# Recognition of HicB by a helical minibinder

A tryptophan on a loop of the bacterial pilus assembly protein HicB marked the site addressed by this 79-residue minibinder. Nothing was measured in a laboratory: the structures were predicted, and each outcome was computed from the modelled interface.

Target sequence: MKAQDQYLRFVRWEDADQLYVGYCPDLFPWGGVCHGATEEEAYRQLCKLVAEEVEELQREGKELPQPTTRAMREAVPA

Starting binder: NDGLSDQDLFDLFKAEKRTQVPLFQKSKSPEMRARYAEVVREGANDAREVLANPNSKLSEADKALAIKMIAEVDAALAQ

In the starting model, the binder's first helix lay across target Trp30. Its early turns faced the target's Glu56, Glu60 and Lys62, and its later turns met the strand carrying target Val33 and His35. The binder's next loop and the start of its second helix reached the region around target Asp17. Each round tested a mutation against the reference, the best design up to that point.

## Round 1: Leu23Tyr

Leu23Tyr, late in the first helix, was predicted to weaken binding and was dropped. The leucine had rested against target Gly32, Val33, Cys34 and His35. The variant could not be placed reliably on the target, so its contacts were unknown, but a long, rigid ring may have fitted this strand less well than a compact aliphatic group.

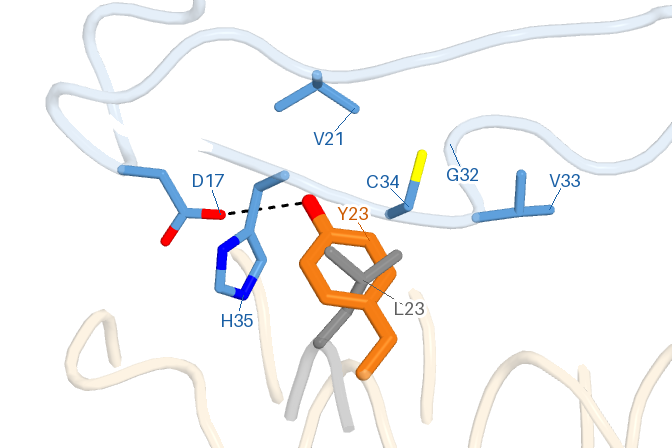
Leu23Tyr is shown with the old side chain in gray, the new one in orange, and target residues, including Gly32, Val33, Cys34 and His35, in blue. Each close-up shows one of several predicted models, with close polar atoms joined by dashes; the text counts only contacts that most of the models share.

## Round 2: Asp11Ser

Predicted affinity increased with Asp11Ser in the first helix, and this variant became the reference. The aspartate had formed a salt bridge with target Lys62 but also lay near the negative charge of target Glu60. Serine stayed against Lys62 and hydrogen-bonded to Glu60. Relief of repulsion probably outweighed the lost salt bridge, although contacts shifted elsewhere too.

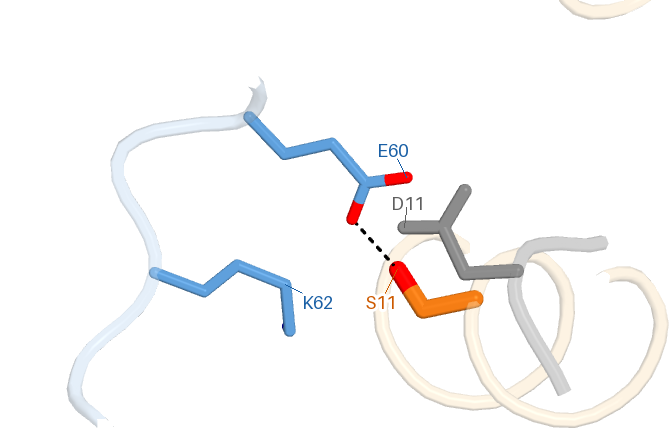
Asp11Ser is shown beside target Glu60 and Lys62.

## Round 3: Thr19Met

Thr19Met, in the first helix, scored far below the reference and was discarded. The threonine had sat against target Val33, whereas the methionine variant gave no dependable binding geometry. One plausible reading was that the helix ran too close to the target here to admit a longer side chain.

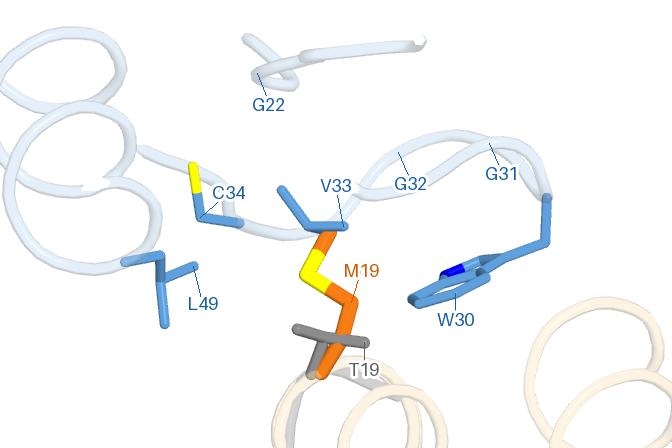
Thr19Met is superimposed on the earlier design's pose, near target residues including Trp30, Val33 and Leu49.

## Round 4: Lys26Ala

Lys26Ala, at the end of the first helix, was expected to enhance affinity and was carried forward. Lysine had only grazed target His35, while alanine settled against it. Binder Thr19 also gained contact with target Phe28 and a hydrogen bond to target Trp30, and binder Arg18 reached target Leu49. The small side chain may have let the helix seat more closely, despite some loss of contact by the second helix.

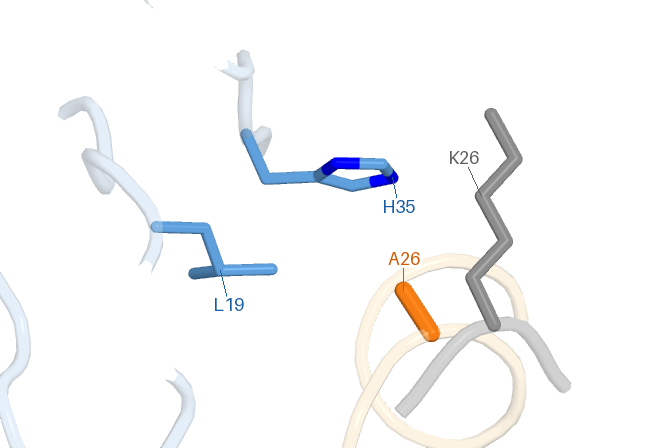
Lys26Ala appears with target Leu19 and His35.

## Round 5: Met32Asn

Met32Asn, in the second helix, left predicted affinity essentially unchanged, so methionine stayed. It had lain against target Glu14 and Asp17, and asparagine hydrogen-bonded to the same residues. Polar groups must give up bonds to water in order to pair, which could explain why the exchange brought no clear gain.

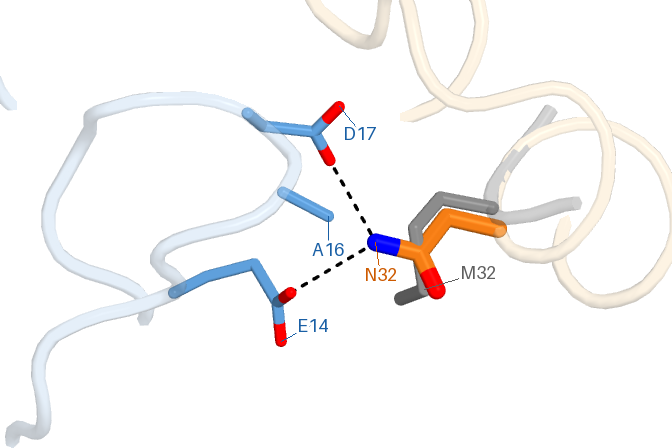
Met32Asn is drawn with target Glu14, Ala16 and Asp17.

## Round 6: Ser29Tyr

Predicted affinity decreased sharply with Ser29Tyr, in the loop after the first helix, and the mutation was rejected. Serine had touched target Ala16 and made a backbone hydrogen bond to target Asp17. Tyrosine instead lay against target Leu19 and His35, while binder Arg18, Leu23 and Ala26 each lost contacts. The ring apparently found room only by displacing the binder.

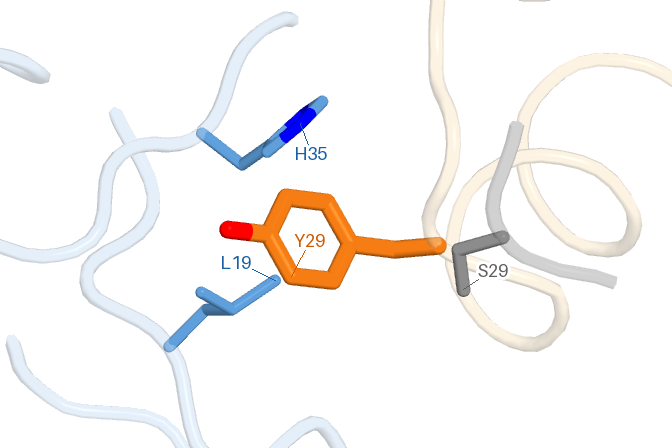
Ser29Tyr is shown near target Leu19 and His35, with the old binder superimposed on the new pose.

## Round 7: Glu16Lys

The charge reversal Glu16Lys, in the first helix, was predicted to strengthen binding and entered the reference. Both side chains lay against target Trp30, so the contacts did not explain the gain. A positive charge may have better suited the electron-rich indole ring, or the generally acidic target.

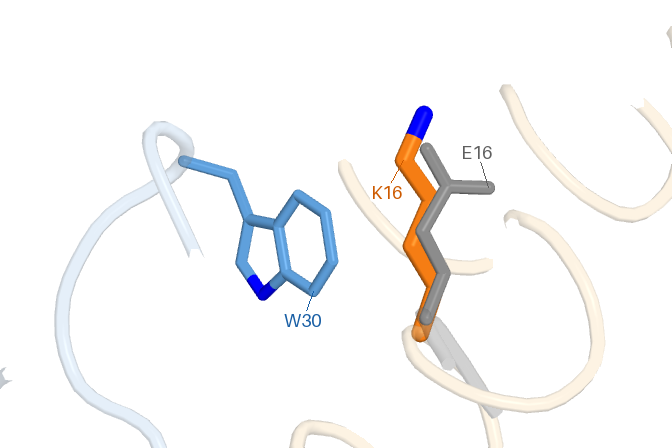
Glu16Lys is shown next to target Trp30.

## Round 8: Leu23Ala

Leu23Ala was expected to reduce affinity greatly and was not kept. Where leucine had covered the target from Gly32 to His35, alanine only brushed Val33 and His35. Binder Tyr36 picked up contact with target His35, but binder Thr19 lost its hydrogen bond to target Trp30. Together with the tyrosine result, this suggested that the strand called for a nonpolar side chain of intermediate size.

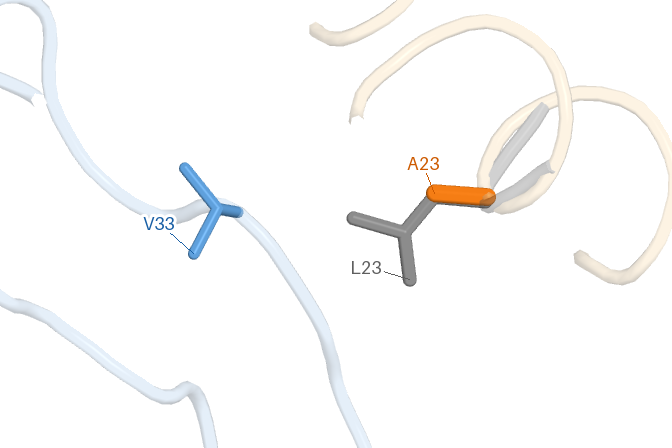
Leu23Ala is shown near target Val33, with the old binder overlaid on the new pose.

## Round 9: Met32Asn

Met32Asn, now tested in the design carrying Lys16, scored about level with the reference and was not adopted. Hydrogen bonds to target Glu14 and Asp17 again replaced the methionine's packing. The two ways of meeting this acidic patch seemed roughly equivalent.

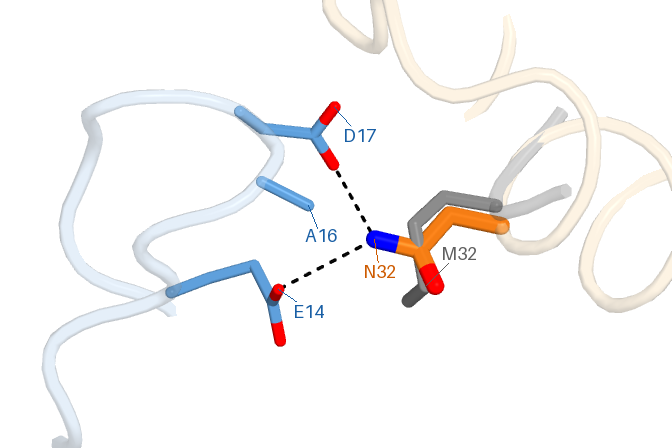
Met32Asn appears beside target Glu14, Ala16 and Asp17.

## Round 10: Thr19His

Thr19His was predicted to weaken binding severely, and threonine was retained. Histidine still touched target Val33 and Leu49 but lacked the hydrogen bond to target Trp30. Further along the helix, binder Ser11 lost its hydrogen bond to target Glu60, and binder Lys14 its salt bridge with target Glu56. As suspected for methionine, the extra bulk may have pushed the helix away.

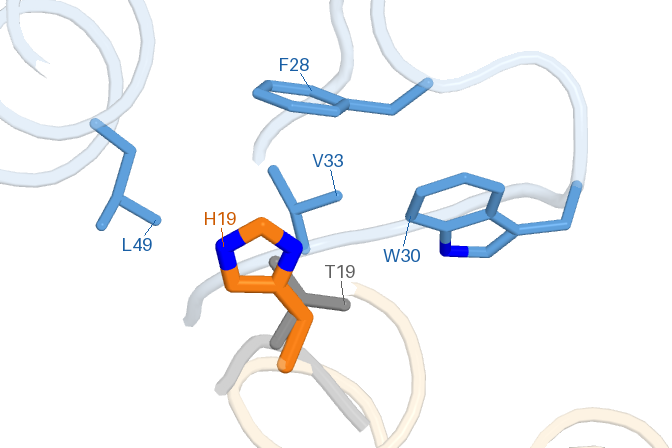
Thr19His is shown among target Phe28, Trp30, Val33 and Leu49.

## Round 11: Ser27Arg

The loop mutation Ser27Arg scored far below the reference and was set aside. Serine had hydrogen-bonded to target Asp17. Arginine formed no salt bridge with that carboxylate and lay against target Leu19 and His35 instead, while binder Arg18, Thr19 and Leu23 lost contacts. A short donor at a suitable distance seemed to matter more than complementary charge.

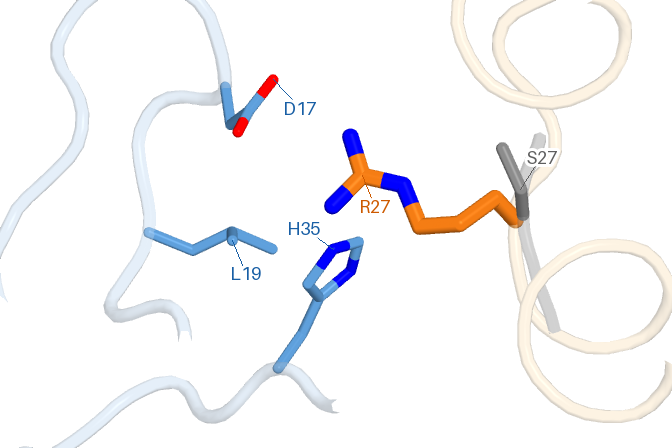
Ser27Arg is drawn with target Asp17, Leu19 and His35, with the old binder superimposed on the new pose.

## Round 12: Gln7Ser

With Gln7Ser, near the start of the first helix, predicted affinity increased, and the variant took over as the reference. Glutamine had made only glancing contact with target Glu60 and Lys62, whereas serine hydrogen-bonded to Lys62. A defined polar contact from a less flexible side chain was the likely benefit.

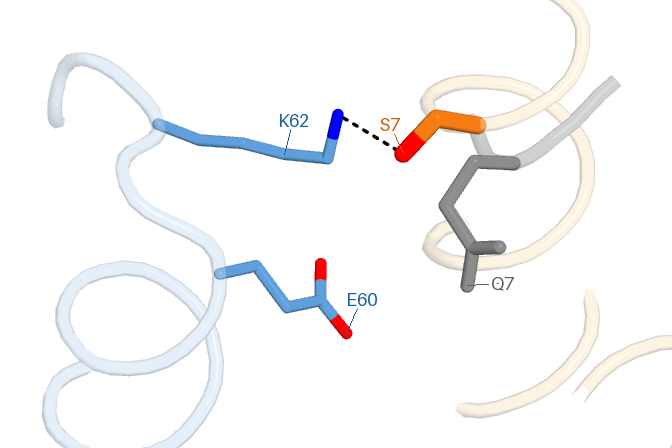
Gln7Ser is shown with target Glu60 and Lys62.

## Round 13: Ser29His

Ser29His brought a large decrease in predicted affinity and was abandoned. Histidine preserved the contact with target Ala16, but the backbone hydrogen bonds from binder residues 28 and 29 to target Asp17 disappeared. A new bond from binder Tyr36 to that aspartate evidently did not compensate. Like tyrosine, histidine was probably too large for the loop's close approach.

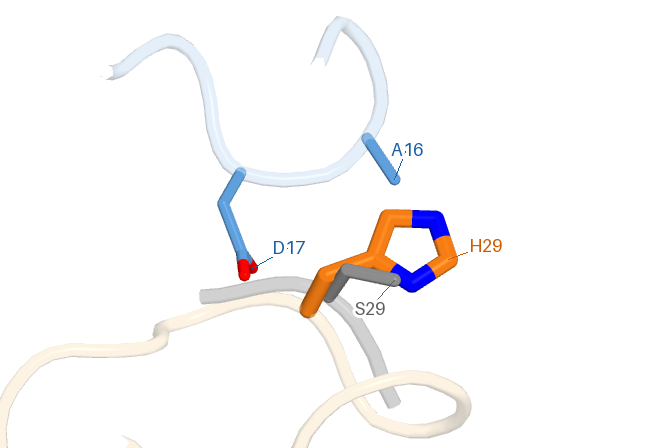
Ser29His appears next to target Ala16 and Asp17.

## Round 14: Pro22Ser

Pro22Ser, within the first helix, was expected to reduce affinity, so the proline remained. It had scarcely reached target His35, whereas serine hydrogen-bonded to that residue, and binder Leu23 gained contact with target Val21. These gains did not account for the outcome. Proline often bends a helix, and its contribution may have been to the binder's shape.

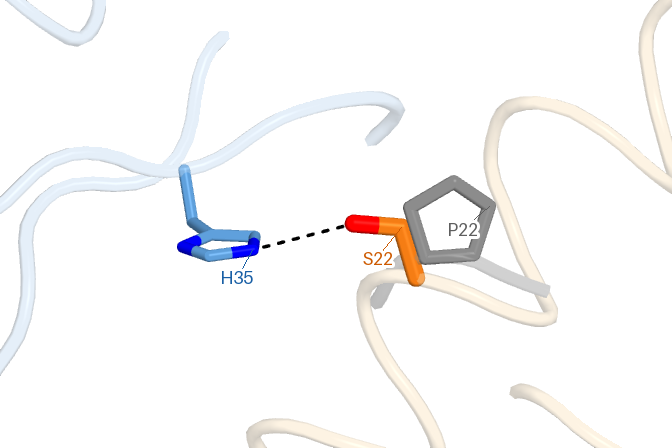
Pro22Ser is drawn beside target His35.

## Round 15: Met32His

Met32His scored below the reference and was not carried forward. Methionine had touched target Glu14 and Asp17; histidine exchanged Glu14 for target Ala16 and hydrogen-bonded to Asp17, as did binder Tyr36. However, binder Lys28 and Ser29 lost their backbone bonds to that aspartate. Asparagine had left those bonds intact, which may be why it was tolerated and histidine was not.

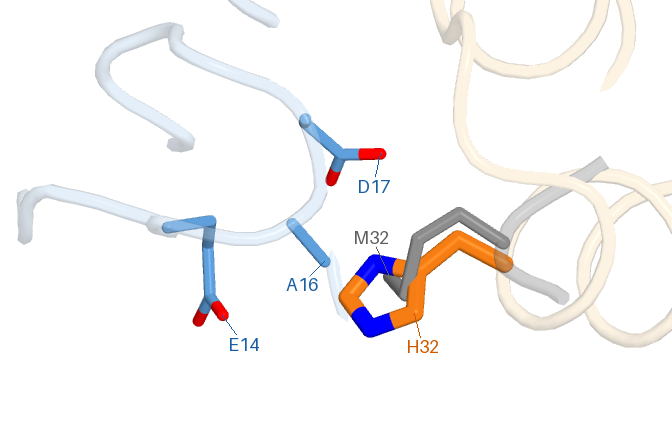
Met32His is shown with target Glu14, Ala16 and Asp17.

## Round 16: Lys16Leu

Predicted affinity decreased with Lys16Leu, and lysine was kept. Leucine also rested against target Trp30, so the contacts offered no explanation. Because lysine had now outscored both an acidic and a nonpolar residue, its positive charge seemed the likeliest source of its advantage.

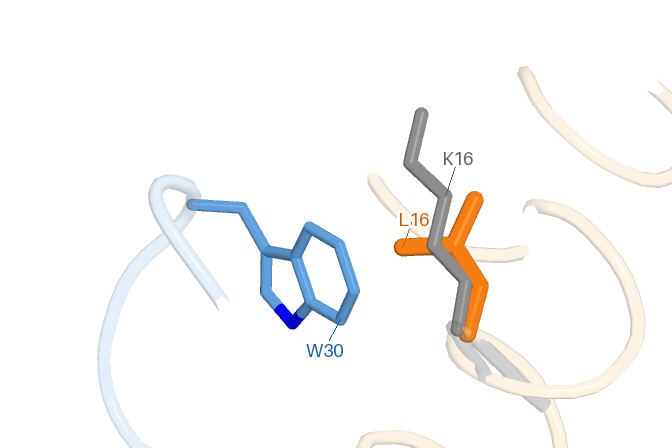
Lys16Leu appears alongside target Trp30.

## Round 17: Ala15Arg

Ala15Arg, in the first helix, was predicted to weaken binding and was dropped. Arginine maintained the alanine's contact with target Trp30 and added a salt bridge to target Glu53, so the contacts alone left the result unexplained. Confining and partly desolvating a long, charged side chain may have cost more than the ion pair returned.

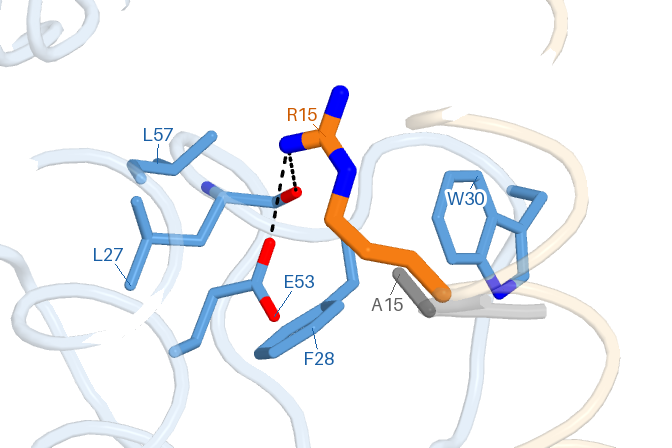
Ala15Arg is shown among target Leu27, Phe28, Trp30, Glu53 and Leu57.

## Round 18: Thr19Phe

Thr19Phe was expected to reduce affinity steeply, leaving the reference unchanged. Like threonine, phenylalanine touched target Phe28, Val33 and Leu49, but it made no hydrogen bond to target Trp30. Binder Lys14 lost its salt bridge with target Glu56, and binder Arg18 parted from target Leu49. Flexible, polar and aromatic replacements had all fared badly, pointing to their greater size as the shared problem.

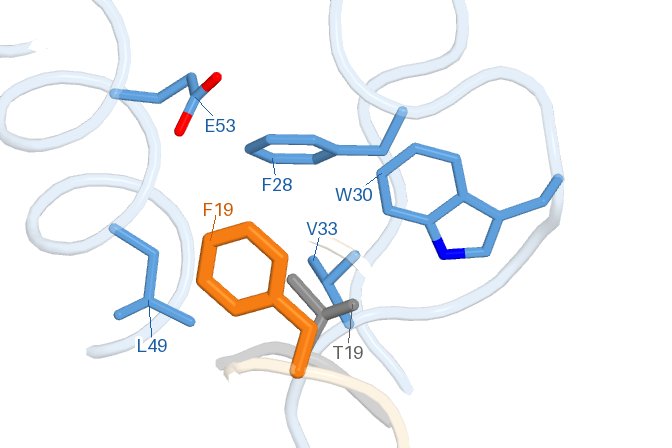
Thr19Phe is drawn with target Phe28, Trp30, Val33, Leu49 and Glu53.

## The final design: Gln7Ser/Asp11Ser/Glu16Lys/Lys26Ala

The best design was the reference established in round 12, carrying Gln7Ser/Asp11Ser/Glu16Lys/Lys26Ala. It scored far above the starting binder, and its interface was predicted with confidence.

Final binder: NDGLSDSDLFSLFKAKKRTQVPLFQASKSPEMRARYAEVVREGANDAREVLANPNSKLSEADKALAIKMIAEVDAALAQ

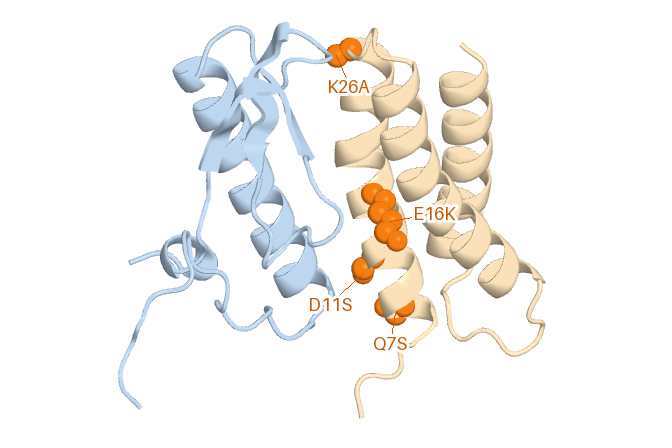
The final complex is shown with the target in pale blue, the binder in pale orange, and the side chains that differ from the start as orange spheres.

## What the predictions favored against HicB

At the centre, the predictions favored a helix seated closely over target Trp30 and the neighbouring strand. Binder Leu12, Ala15, Lys16, Gln20 and Val39 surrounded the tryptophan, with a small residue preferred at position 15 and a positive one at 16. Binder position 19 called for threonine, compact enough to fit by target Phe28, Val33 and Leu49 while hydrogen-bonding to Trp30. Along the strand, the binder did best with proline at 22, a medium-sized leucine at 23 and a small alanine at 26.

At either end, short polar side chains were preferred. Binder Ser7 and Ser11 hydrogen-bonded to target Lys62 and Glu60, alongside salt bridges from binder Asp8, Lys14 and Arg18. In the binder's loop, Ser27 and the backbone of Lys28 and Ser29 held target Asp17, while nearby binder position 32 accepted methionine or asparagine.

The predictions argued against added bulk at binder positions 15, 19, 27 and 29, a much smaller or larger residue at 23, an acid at 11 beside target Glu60, and any change that loosened the loop's hold on target Asp17. An extra hydrogen bond or salt bridge was not enough by itself to raise predicted affinity.